Side-chain replacements in a minibinder against a Myroides DUF4468 protein

The target was a DUF4468 domain-containing protein from Myroides.

Target sequence: MKKKNLRWTRWILGTIIVLCSFVSYGQRIQQDIFDDLVYKADHYKAKLKKNIFDDLTFTDSNNNSLTFNKAYLEKKMGPNYNEVDVKSMFFQDLVMDYMQISGYEANYTIDILGKLTITDNQGKKLTAKEDIFGALQIKSETKKNNWNITTTLSGDLEYKGANQSATLTKNTAGNRVYIDSNKTKIELPIGVWESLVKKHKTEYHAFASIIEQFLVQIM

Starting binder sequence: SMVLDFFKEIRRRGLERGFELTEILLDFLEKNIDKLTPEEREAFYKFKKKFDKVKRRRFERFRRRL

Every structure and outcome below reflects a computed view of the interface, not a laboratory measurement.

According to the prediction, the p.Glu9Asp + p.Arg13His design bound worse than the template, meaning the best design so far, here the starting binder. In the binder's first helix, Glu9 had rested on target Ile186, while Arg13 lay against target Phe214 and hydrogen-bonded to its backbone. The variant could not be placed reliably. Both side chains lost reach, but neither could be blamed alone.

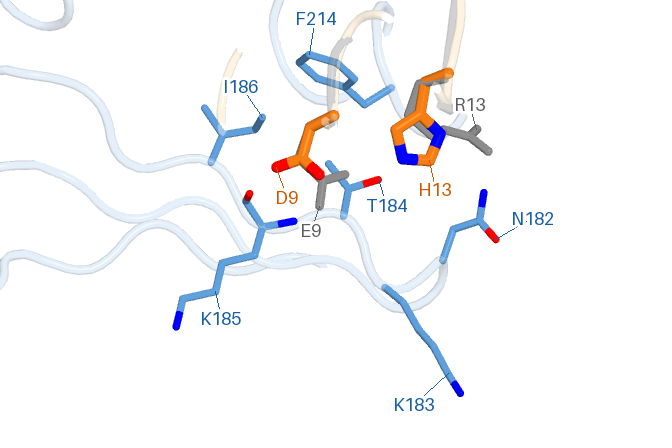
p.Glu9Asp + p.Arg13His laid onto the template's pose near target Ile186 and Phe214, with old side chains gray, new ones orange and target residues blue. Throughout, dashed lines are the polar contacts of just the one model drawn; the text goes by what most predictions agree on, which may be fewer bonds.

Per the model, binding after p.Phe28Tyr stayed about level with the template, which was kept. The binder shifted, and this second-helix ring still met target Pro189 and Val192, now also touching Gly191. The added hydroxyl brought no evident benefit.

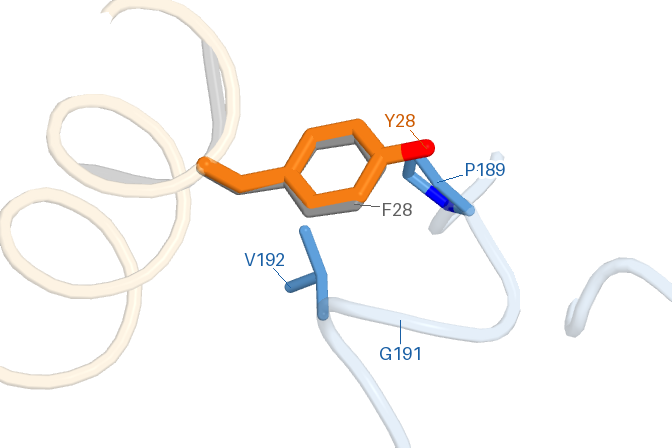
p.Phe28Tyr beside target Pro189, Gly191 and Val192, with the old binder laid onto the new pose.

Predicted binding by the p.Met2Lys design trailed that of the template. Binder Met2 had lain against target Glu187 and Pro189, and with lysine no dependable pose emerged. Despite the nearby glutamate, the site seemed to prefer a nonpolar side chain to a positive charge.

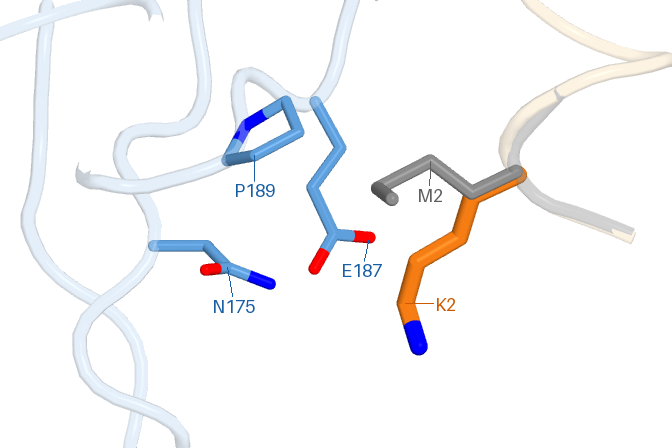
p.Met2Lys laid onto the template's pose near target Asn175, Glu187 and Pro189.

The p.Arg17Leu + p.Arg56Asp design was a predicted regression from the template. Binder Arg17, in a loop, had touched target Glu212 and Gln213 and hydrogen-bonded to the Leu215 backbone, which leucine's side chain cannot do. Binder Arg56, in the third helix, had no lasting contact. The variant's placement was uncertain, and the charge reversal may also have contributed.

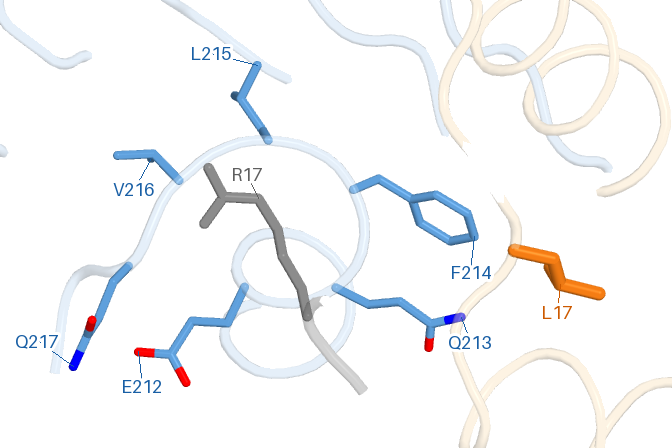
p.Arg17Leu laid onto the template's pose near target Glu212, Gln213 and Leu215.

With p.Arg12His + p.Glu20Trp, modelled binding worsened. Binder Arg12 had hydrogen-bonded to target Thr184 and the Lys183 backbone. Binder Glu20 had sat against target Leu196, forming a salt bridge with Lys199 and a hydrogen bond with His200. No convincing complex remained. Bulky, neutral tryptophan could not supply that charge pairing, though its effect was not isolated.

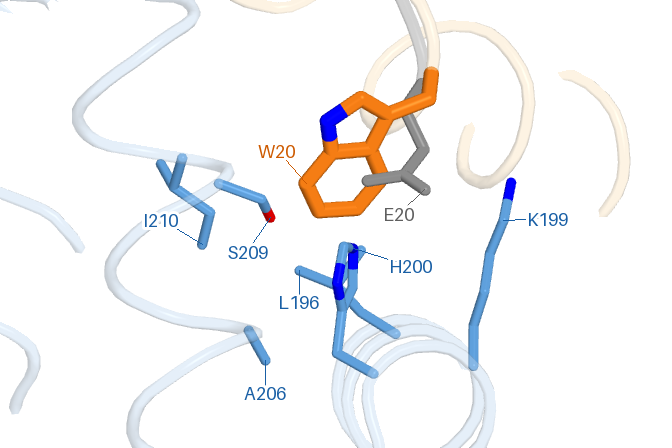
p.Glu20Trp laid onto the template's pose near target Leu196, Lys199 and His200.

Evaluated p.Phe6Ile + p.Arg17Met. This design was predicted to bind more weakly than the template and found no secure position. It gave up the aromatic ring on target Ile186 and the hydrogen-bond donor to the target's Leu215 backbone, and either loss could have mattered.

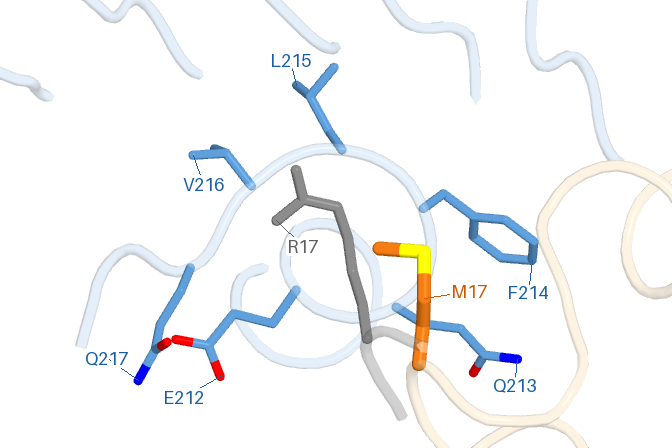
p.Arg17Met near target Glu212, Gln213, Phe214 and Leu215.

According to the prediction, the p.Arg13Gln design bound far better than the template, and it became the new template. Like arginine, binder Gln13 lay on target Phe214, but it hydrogen-bonded to target Thr184 instead of the Phe214 backbone. The binder shifted, and its Arg17 took over that backbone bond while leaving target Gln213. Binder Glu20 gained hydrogen bonds to target Ser209 and, through its own backbone, to target Gln213. The shorter, neutral amide apparently let the neighboring loop and helix settle more favorably.

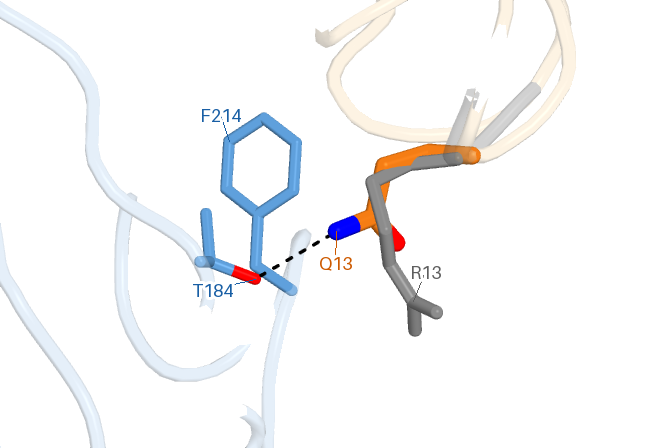
p.Arg13Gln beside target Thr184 and Phe214, with the old binder laid onto the new pose.

Per the model, binding after p.Phe28Tyr on this new template moved sharply downward. Either ring met target Pro189, Gly191 and Val192. Elsewhere, binder Glu20 lost its hydrogen bonds to target Ser209 and Gln213, which new bonds from binder Glu9 and Arg12 to target Thr184 seemingly failed to offset. A replacement tolerated alongside Arg13 was thus costly alongside Gln13.

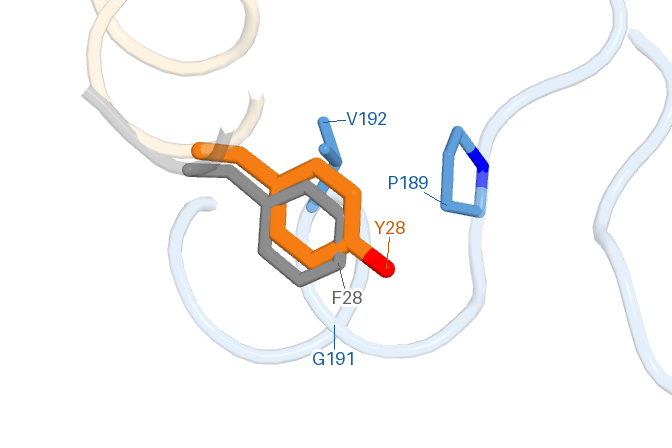
p.Phe28Tyr beside target Pro189, Gly191 and Val192.

Computed binding by the p.Phe19Tyr design fell far behind that of the template. Both rings only grazed target Gln213, so local contacts explained little. Although some contacts formed elsewhere, binder Glu20 again lost its hydrogen bonds to target Gln213, a possible indirect cost.

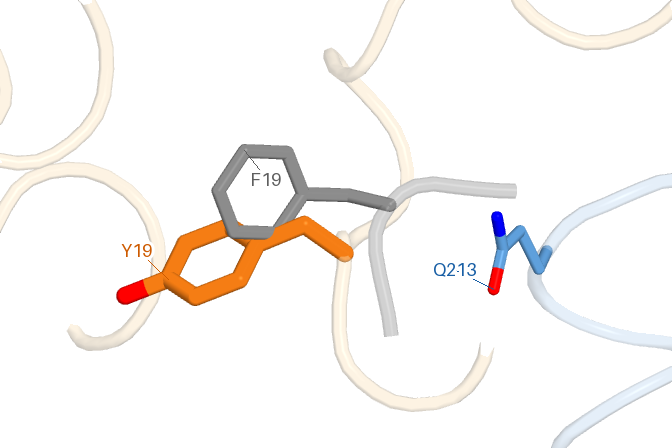
p.Phe19Tyr beside target Gln213.

The p.Met2Val + p.Leu66Glu design was a predicted improvement on the template, and both replacements were carried forward. Binder Val2 kept methionine's contacts with target Glu187 and Pro189, while the binder's last residue had no persistent contact in either form. Compact valine may have fitted more neatly, or glutamate may have suited the chain end, but the contacts did not settle it.

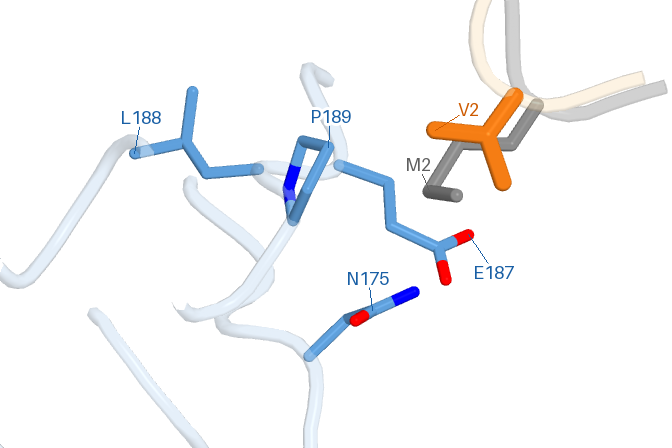
p.Met2Val beside target Glu187, Leu188 and Pro189.

With p.Val2Glu, modelled binding worsened greatly. Binder Val2 had nestled against target Glu187 and Pro189, whereas the variant had no trustworthy pose. Repulsion from Glu187 was plausible, but since lysine had also fared poorly, a preference for nonpolar contact was the more general explanation.

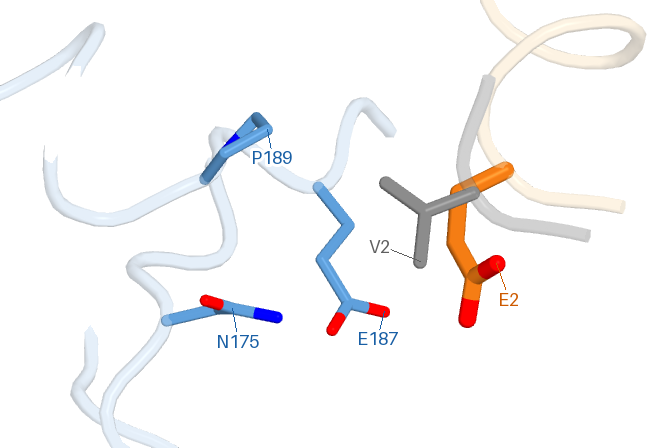
p.Val2Glu near target Asn175, Glu187 and Pro189.

Evaluated p.Leu21Ser + p.Ile24Leu. This design was expected to bind far more weakly than the template. Binder Leu21 had sat among target Ile186, Leu188 and Phe214, with a backbone hydrogen bond to Gln213, and binder Ile24 had covered target Val192 and Leu196. The pose changed, and neither new residue held contact. Small, polar serine probably could not fill the hydrophobic site, though altered branching at position 24 may have added to the loss.

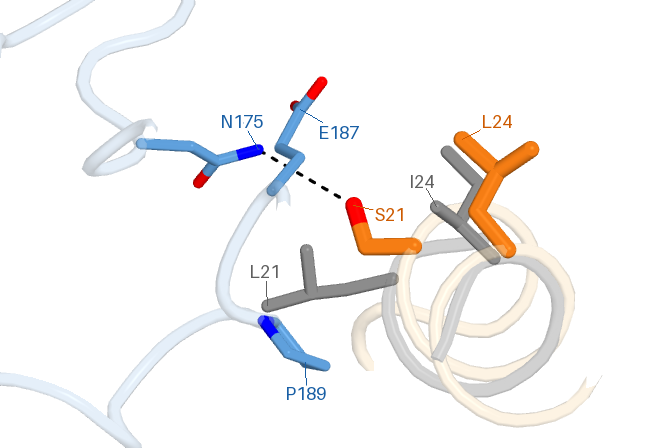
p.Leu21Ser + p.Ile24Leu with target Asn175, Glu187 and Pro189, the old binder laid onto the new pose.

According to the prediction, the p.Arg12Ile design bound far worse than the template. Binder Arg12 had only brushed target Lys183 and Thr184, and isoleucine made no sustained contact. So small a change did not explain the size of the drop, though this polar edge may have suited a long, charged side chain.

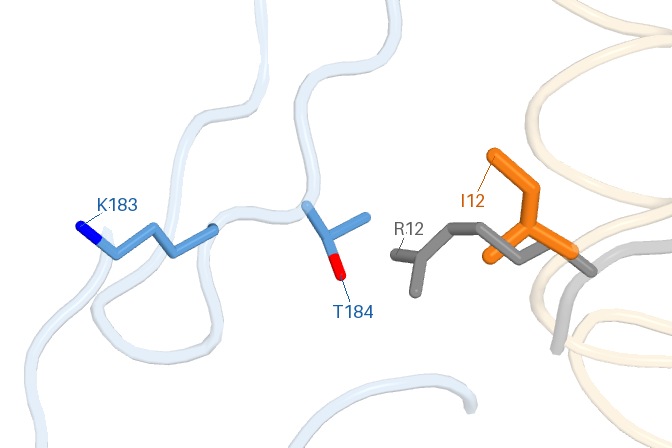
p.Arg12Ile near target Lys183 and Thr184.

Per the model, binding after p.Glu9Tyr + p.Gln13Asn dropped far below the template's. Binder Glu9 had leaned on target Thr184 and Ile186, whereas Tyr9 hydrogen-bonded to Thr184 and reached Phe214. Binder Asn13 lost glutamine's hold on those same residues, and binder Leu21 left target Ile186. Tyrosine thus took over glutamine's partners, apparently without matching its contribution.

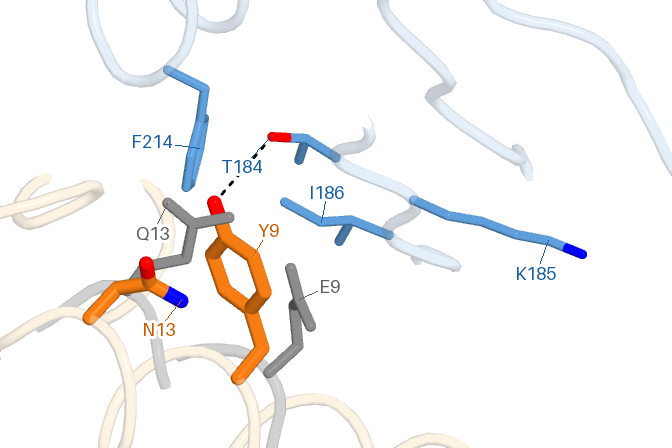
p.Glu9Tyr + p.Gln13Asn near target Thr184, Ile186 and Phe214.

Predicted binding by the p.Leu25Tyr design surpassed that of the template, and the replacement was kept. Binder Tyr25 retained leucine's contacts with target Pro189 and Val192, added Leu188, and hydrogen-bonded to the Glu187 backbone. A ring with a polar tip seemed well suited to this nonpolar patch edged by backbone, enough to outweigh binder Glu20 leaving target Leu196 and binder Ile24 leaving target Val192.

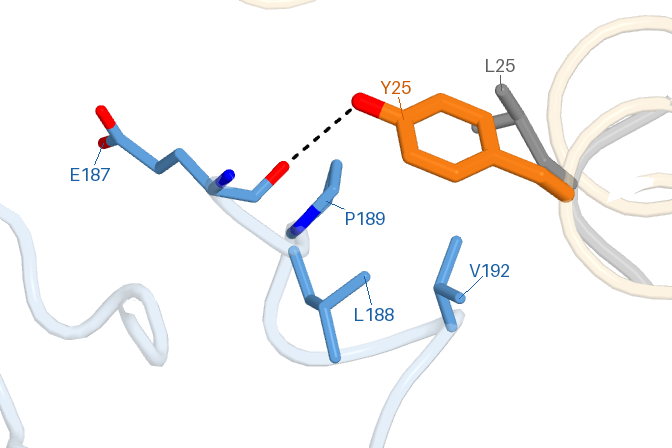
p.Leu25Tyr beside target Glu187, Leu188, Pro189 and Val192.

The p.Gly18Phe + p.Arg41Ile design was a large predicted regression from the template. Binder Gly18 had skimmed target Gln213 and Phe214, while binder Arg41 had no regular partner on the target. The variant's position was unresolved. Phenylalanine may have crowded the target or strained a loop that needed glycine, but an effect of the third-helix replacement was not excluded.

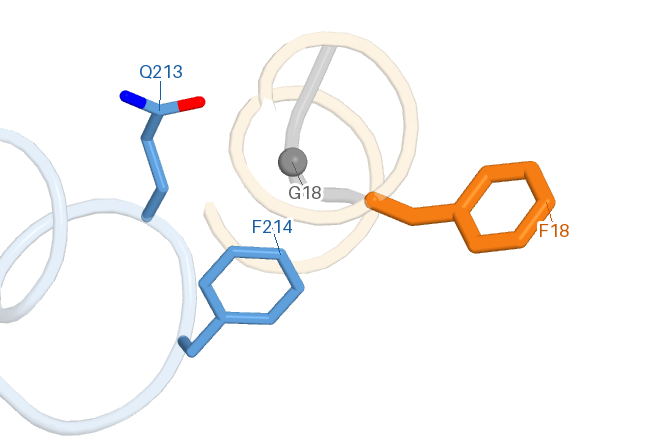
p.Gly18Phe laid onto the template's pose near target Gln213 and Phe214.

With p.Arg12Val + p.Gln13Asn, modelled binding worsened. Binder Val12 lost arginine's light touch on target Asn182, Lys183 and Thr184. Binder Asn13 still met target Phe214 but lacked the hydrogen bond to Thr184, and binder Arg17 lost its bond to the Phe214 backbone. Asparagine again seemed too short to reach Thr184, although it was never tried alone.

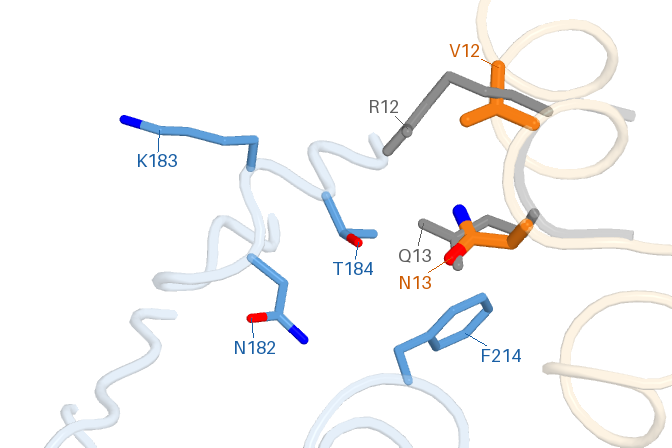
p.Arg12Val + p.Gln13Asn near target Asn182, Lys183, Thr184 and Phe214.

The best design overall carried p.Met2Val + p.Arg13Gln + p.Leu25Tyr + p.Leu66Glu. It was predicted to bind far better than the starting binder, with a confidently modelled interface.

Final binder sequence: SVVLDFFKEIRRQGLERGFELTEIYLDFLEKNIDKLTPEEREAFYKFKKKFDKVKRRRFERFRRRE

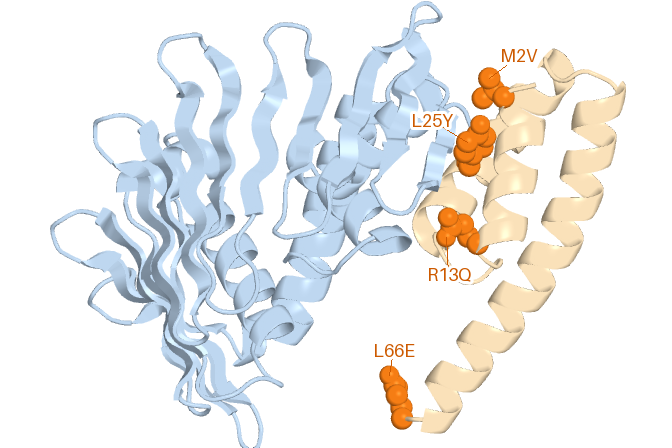
The whole final complex, with the target pale blue, the binder pale orange and side chains that differ from the start as orange spheres.

The predictions favored hydrophobic contact from the binder's first two helices, bordered by well-placed polar groups. Binder Leu21 met target Ile186, Leu188 and Phe214, while binder Phe6, Ile10, Ile24 and Phe28 covered target Ile186, Phe214, Leu196 and the Pro189 region, respectively. The clearest gains came from glutamine at position 13, spanning target Thr184 and Phe214, and tyrosine at 25, combining nonpolar contact with a bond to the target's Glu187 backbone. The favored designs also kept a nonpolar residue at 2, Arg17 bonded to target backbone, and Glu20 paired with target Lys199 and hydrogen-bonded to His200, Ser209 and Gln213.

The predictions disfavored either charge at binder position 2, isoleucine at 12 and, with Gln13 present, tyrosine at 19 or 28. With less certainty, because these came paired with other replacements, they also argued against shortening Gln13, making position 17 nonpolar, adding bulk at 18 or 20, and putting a small polar residue at 21.